# Mutating a nanobody against a Roseibium Tat signal domain protein

The target was a Tat pathway signal sequence domain protein from Roseibium.

Target sequence: MFLLLMSCLTAEAQDGRPADRFDLQLNRLSPSGQGCLMTFVVRNGLPARLEKSAFEMVIFNGEGLVERMTVFDFGALPAGKTVVRQFEMQNMACEGIGRILVNGAKACTGEGIAPDTCIDALTAESRAEVPFGS

Starting nanobody (VHH) sequence: EVQLVESGGGLVQPGGSLRLSCAASDYDISDDPVGWYRQAPGKGREFVAAISSSGRTLYADSVKGRFTISRDNSKNTVYLQMNSLRAEDTAVYYCAADSVGGRQHEYWGQGTQVTVSS

A model of the two together, with the target as the first chain:
């Protein structure tokens, strides 16, 4: 049996998570009129401020069919900061959402930040009833 | 005022082709994903194809291989080339630009009718 676990050899931040990550958490889906208010908890674990961060998202319905492609713009994010961002999907009830996919980045900019950095560092998770991932 | 105007619909026989256009005014067609949707009589609106701001494309399984979405930024227009048309493709086709985050609303055209009939 290998004594060395890969997790024991990884660099870790002070909070026990891997360093240099961009964390997106789908936190809550809340009905809002005829639409759905989506709440995200976002952590910029990268070593630099992001001036722009935005992702293209694909929304699937409960039958697993593509329903919509759109952009969620998380904006400027100071290094190490966790923020809450909310997005309202108009004309799409929360009950009609089966899954959300991060399809790519629209924007990922900052001092010393390469365009692919946000996608490469992305950790996506859901605490809502809808799966969220890349 | 932002406007999206669809054109190019019509009556066509099965196996035929049509090219739909979605021309934008007061809106840069490259700013957000643009999608084509369709609604057949008595049915809900369904996704057909989308092109991202970066040019990535996505298709519904029912049209993949037959339809092609493209964008011409110099004409501020998105196209849907529809080949090998079938009776089940009969619908009103809409284009939409989807801007999220509470800063802009969805923009929809008024639609163009496509009828596939012998």

The site lay mostly on the target's β-strands, mixing nonpolar residues such as Met69, Val71 and Phe72 with charged Glu56, Arg68 and Lys106. Numbering is sequential along each chain and follows no antibody scheme. All structures and binding outcomes here were computed, not measured. Each design was compared with the baseline, the best design up to that point.

## Design 1: L58V

When L58V was modeled, the complex was destabilized, and the baseline stood. In the binder's CDR2, Leu58 had rested against target Val58, Val66 and Met69. Valine is shorter, but the variant could not be placed reliably on the target, so the cause remained unclear.

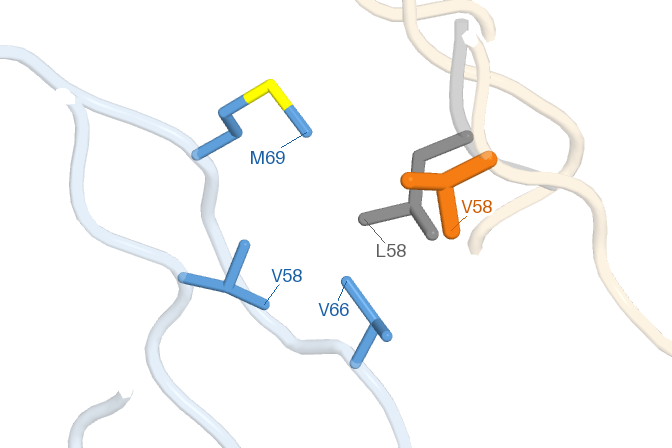
L58V beside target Val58, Val66 and Met69, with the old side chain gray, the new one orange and target residues blue. Throughout, dashed lines are the polar contacts of just the one model drawn; the discussion ignores those that don't recur across predictions.

## Design 2: P33G/R103N

Following P33G/R103N, the nanobody was predicted to bind far less tightly, and both mutations were dropped. Binder Pro33 in CDR1 had packed against target Met69, Thr70 and Val71, while binder Arg103 in CDR3 had no lasting partner. No dependable pose emerged. Glycine may have removed useful packing, but neither mutation was tested alone.

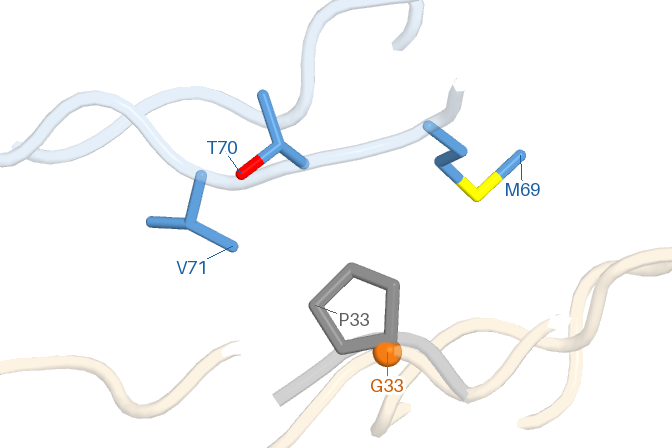
P33G laid onto the earlier design's pose, with target Met69, Thr70 and Val71.

## Design 3: D98Q

The bottom line on D98Q was essentially unchanged predicted binding, so the baseline stayed. Binder Asp98 in CDR3 had formed a salt bridge with target Arg68 and hydrogen bonds with target Thr70. Neutral glutamine hydrogen-bonded to Arg68 and kept the backbone bond with Thr70. New contacts, including a backbone bond between binder Val100 and target Asp73, may have offset the losses.

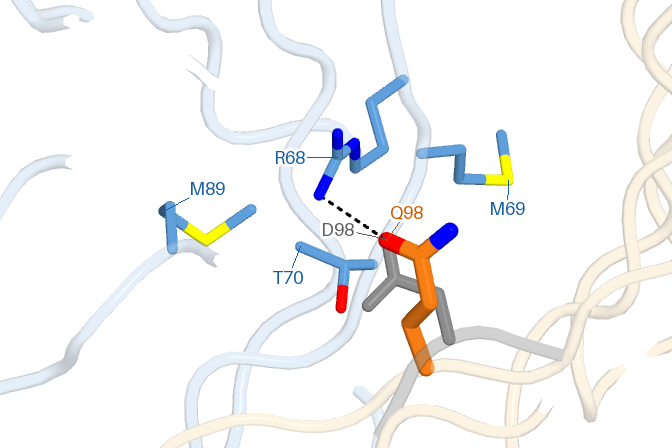
D98Q with target Arg68, Met69, Thr70 and Met89.

## Design 4: P33Y

When P33Y was modeled, the complex was strongly destabilized, and the mutation was discarded. No binding geometry could be trusted. The large aromatic ring plausibly did not fit where the binder's compact proline had met target Met69, Thr70 and Val71.

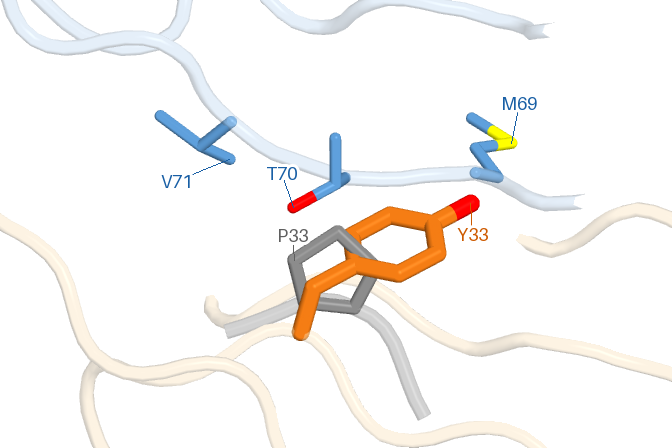
P33Y with target Met69, Thr70 and Val71.

## Design 5: P33V

Following P33V, the nanobody was predicted to bind more tightly and became the baseline. Binder Val33 kept proline's contacts with target Met69 and Thr70, while binder Val100 took over target Val71. Binder Asp31 and Arg56 gained salt bridges to target Lys106 and Glu56, respectively, although binder Asp98 lost its bridge to target Arg68. A modest aliphatic side chain apparently preserved packing while letting the loops readjust.

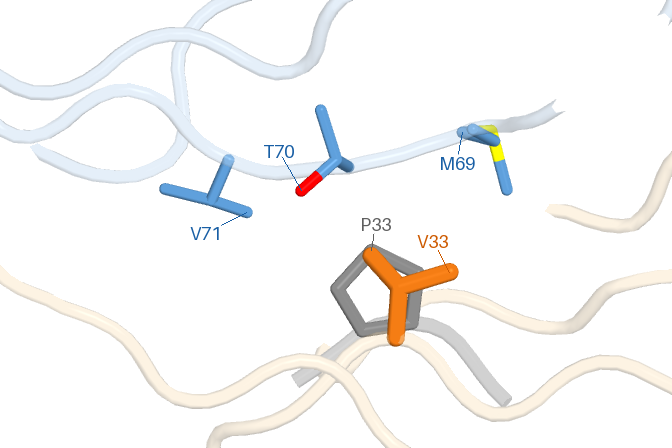
P33V with target Met69, Thr70 and Val71.

## Design 6: R56L

For R56L, the result was much poorer predicted binding, and arginine was retained. Binder Arg56 in CDR2 had been salt-bridged to target Glu56. The variant had no reliable pose, perhaps because leucine offers a carboxylate neither an opposite charge nor a side-chain hydrogen bond.

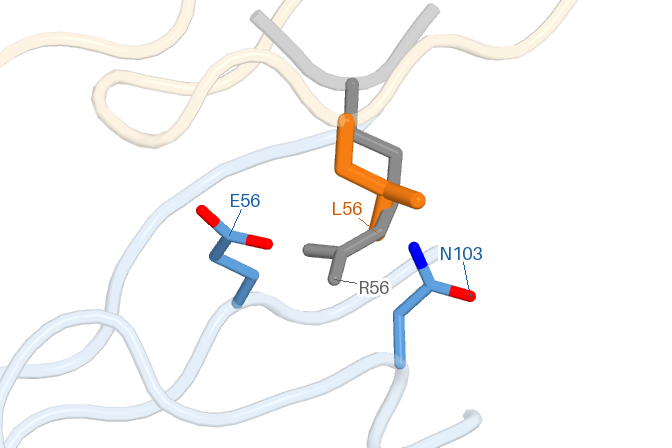
R56L with target Glu56 and Asn103.

## Design 7: I51L

When I51L was modeled, the complex was destabilized, so the baseline held. Binder Ile51 in CDR2 had only grazed target Met69, and leucine made no persistent contact. Binder Asp31 also traded its salt bridge to target Lys106 for a backbone hydrogen bond. The effect was probably indirect, since altered branching can reposition neighboring loops.

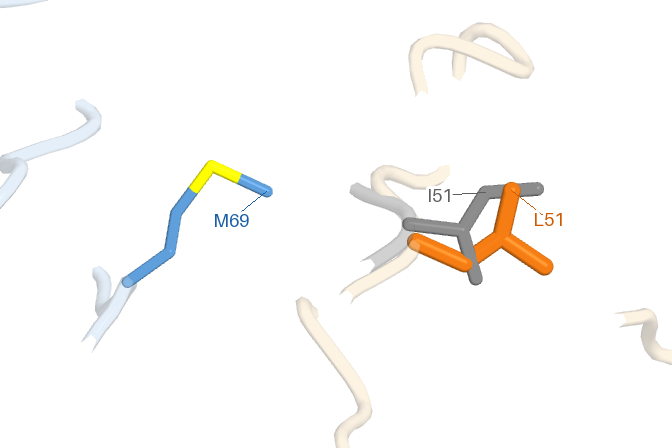
I51L with target Met69.

## Design 8: S53F

Following S53F, the nanobody was expected to bind less tightly, and serine stayed. Binder Ser53 in CDR2 had brushed target Lys106, whereas phenylalanine lay against both that lysine and target Val71. The salt bridge from binder Asp31 again gave way to a backbone hydrogen bond, which may have cost more than the added packing repaid.

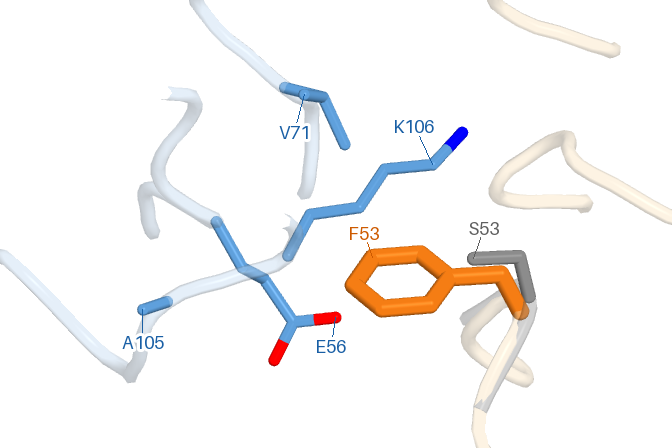
S53F with target Glu56, Val71, Ala105 and Lys106.

## Design 9: L58V

The bottom line on L58V, now alongside binder Val33, was improved predicted binding and a new baseline. Binder Leu58 had touched target Val58 and Val66, while valine met Val66 and Met69. Binder Arg56 also settled against target Glu56 and Gly104. The same mutation had hurt in design 1, so its effect depended on position 33, possibly because both positions packed around target Met69.

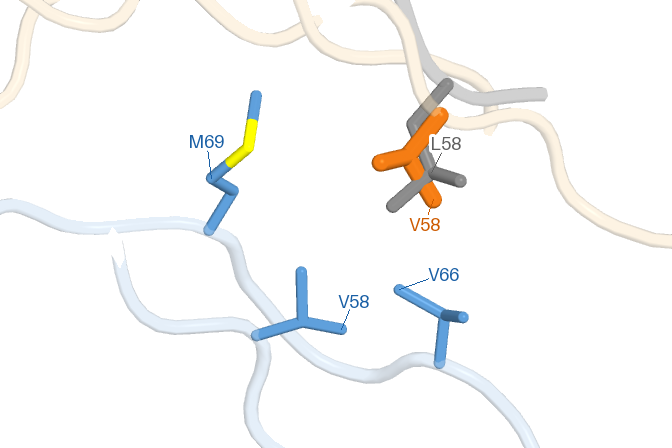
L58V with target Val58, Val66 and Met69.

## Design 10: Q104I

When Q104I was modeled, the complex was stabilized, and the mutation was carried forward. Binder Gln104 in CDR3 had hydrogen-bonded to target Thr70 and Val71. Isoleucine gave up those bonds, kept the packing against target Phe72 and Met89, and paired its backbone with that of target Glu88. Binder Arg103 gained a salt bridge to the same glutamate. A β-branched, nonpolar residue probably suited both the greasy patch and an extended backbone.

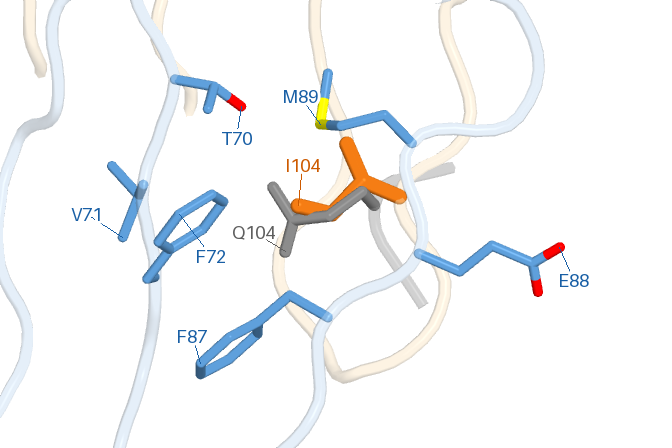
Q104I with target Thr70, Val71, Phe72, Glu88 and Met89.

## Design 11: S52D/R103S

Following S52D/R103S, predicted binding was far weaker, and neither mutation was kept. Binder Ser52 in CDR2 had hydrogen-bonded to target Glu56, and aspartate put a like charge beside that carboxylate. Binder Ser103 hydrogen-bonded to target Gln90 but lacked arginine's salt bridge to target Glu88. Repulsion was a plausible contributor, though the effects were not separated.

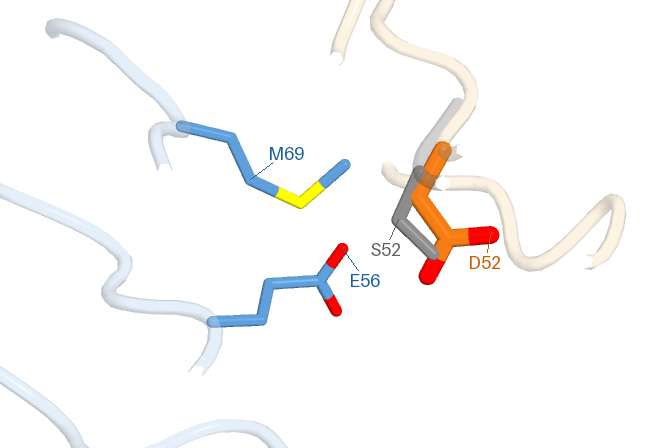
S52D with target Glu56 and Met69.

## Design 12: V33I

For V33I, predicted binding came out about the same, and valine remained. Binder Ile33 kept the contacts with target Met69 and Thr70 and also reached target Glu56 and Val71. There seemed to be room for another carbon, but the wider contact brought no clear benefit.

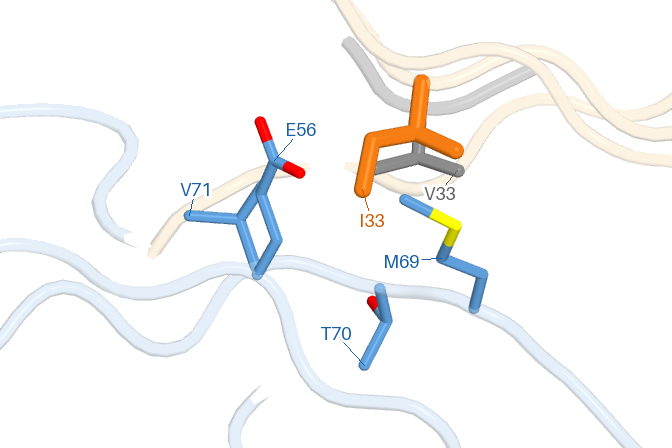
V33I with target Glu56, Met69, Thr70 and Val71.

## Design 13: V58L/E106L

When V58L/E106L was modeled, the complex was greatly destabilized, and the baseline stood. Binder Leu58 exchanged target Met69 for target Val58, reversing design 9. In CDR3, binder Leu106 still touched target Arg68 but could not form glutamate's salt bridge to it. Both changes may have contributed.

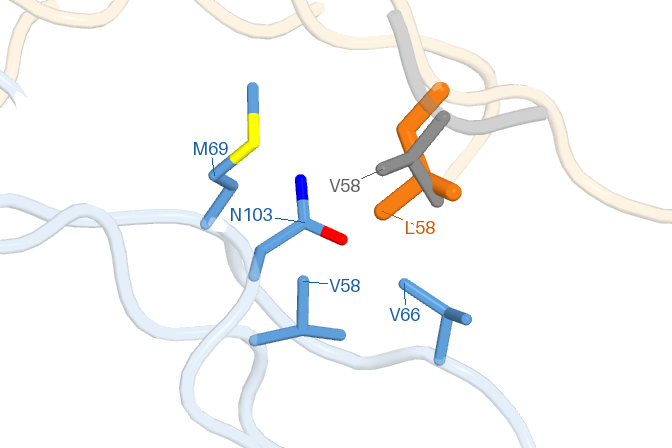
V58L with target Val58, Val66, Met69 and Asn103.

## Design 14: D98L

Following D98L, the nanobody was predicted to bind much less tightly, so aspartate stayed. Leucine replaced a salt bridge to target Arg68 and a side-chain hydrogen bond to target Thr70 with simple packing. Its backbone bonded to target Val71, but the pose shifted and binder Ser52 lost its hydrogen bond to target Glu56. Since glutamine had been tolerated earlier, polarity seemed more important here than charge.

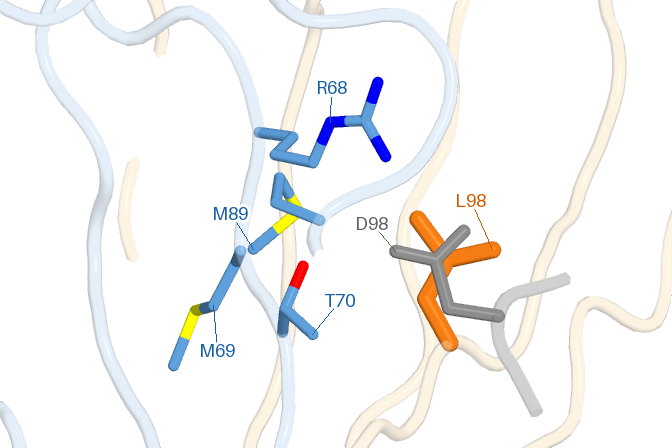
D98L with target Arg68, Met69, Thr70 and Met89.

## Design 15: S52G/I104L

The bottom line on S52G/I104L was poorer predicted binding, and the pair was set aside. Binder Gly52 lacked serine's hydrogen bond to target Glu56. Binder Leu104 still lay against target Phe72 and Met89 but lost isoleucine's backbone pairing with target Glu88. Either loss could have mattered.

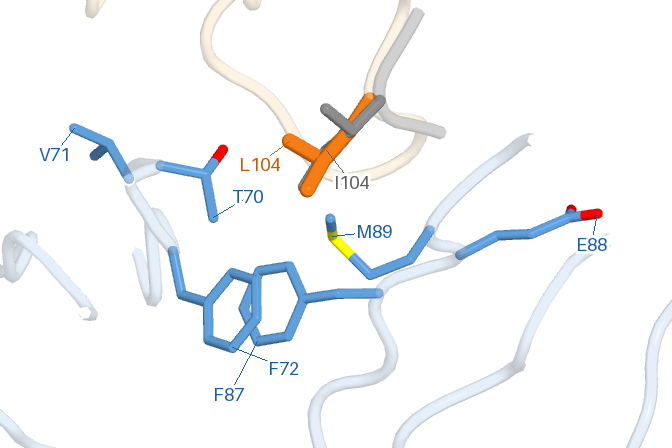
I104L with target Phe72, Phe87, Glu88 and Met89.

## Design 16: R103L

When R103L was modeled, the complex was essentially unaffected, and the baseline kept arginine. Binder Leu103 lost the salt bridge to target Glu88 but packed against that residue and target Gln90. This bridge appeared dispensable, unlike the one removed by R56L.

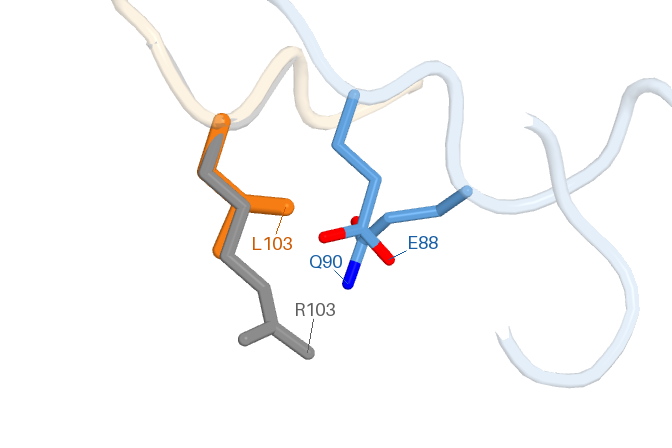
R103L with target Glu88 and Gln90.

## Design 17: S54T/E106N

Following S54T/E106N, the nanobody was predicted to bind more tightly, and both mutations were kept. Binder Thr54 in CDR2 preserved serine's hydrogen bond to target Glu56 and added contact with target Lys106. Binder Asn106 gave up the salt bridge to target Arg68 but still touched it, gaining a backbone hydrogen bond with target Gln90 and a hydrogen bond to target Asn91. Binder Ile104 and Tyr37 also gained bonds to the backbone of target Gln90 and Glu67, respectively. These bonds may have outweighed the lost bridge, but neither mutation could be credited alone.

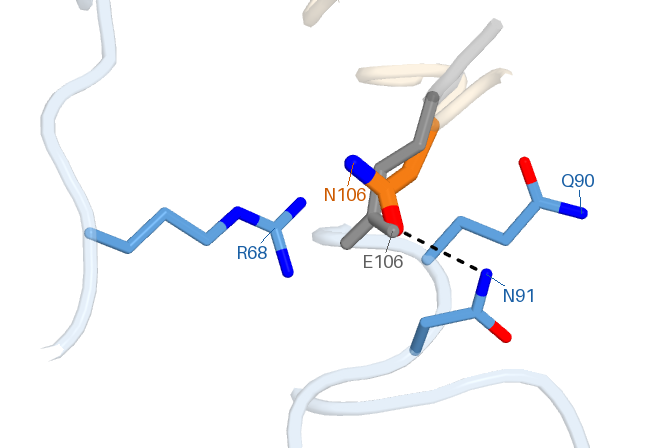
E106N with target Arg68, Gln90 and Asn91.

## The final design: P33V/S54T/L58V/Q104I/E106N

Design 17 was the best overall. It was predicted to bind far better than the starting nanobody, and its interface was modeled with confidence.

Final sequence: EVQLVESGGGLVQPGGSLRLSCAASDYDISDDVVGWYRQAPGKGREFVAAISSTGRTVYADSVKGRFTISRDNSKNTVYLQMNSLRAEDTAVYYCAADSVGGRIHNYWGQGTQVTVSS

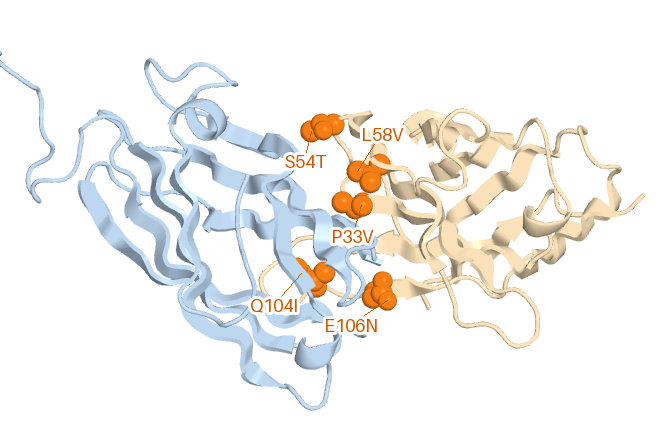
The whole final complex, with the target pale blue, the binder pale orange and the side chains that differ from the start as orange spheres.

## What this target wanted from a binder

The predictions favored compact nonpolar side chains around target Met69: valine or isoleucine at binder position 33 and, with Val33 present, valine at 58. Binder Ala50 and framework Phe47 also covered this stretch but were never varied. At binder position 104, isoleucine was favored, packing against target Phe72 and Met89 while its backbone paired with the target strand.

The favored polar contacts centered on target Glu56, which was met by hydroxyls at binder positions 52 and 54 and arginine at 56. Binder Asp31 paired with target Lys106, and binder position 98 called for a polar group facing target Arg68 and Thr70. Asparagine at binder position 106 was favored in company with Thr54, while binder position 103 accepted arginine or leucine.

The predictions argued against aromatic bulk at binder positions 33 and 53, and against leucine at 51, 56 or 98. Glycine at 33, glycine or aspartate at 52, and leucine at 104 or 106 also looked risky, although each was tested only alongside another mutation.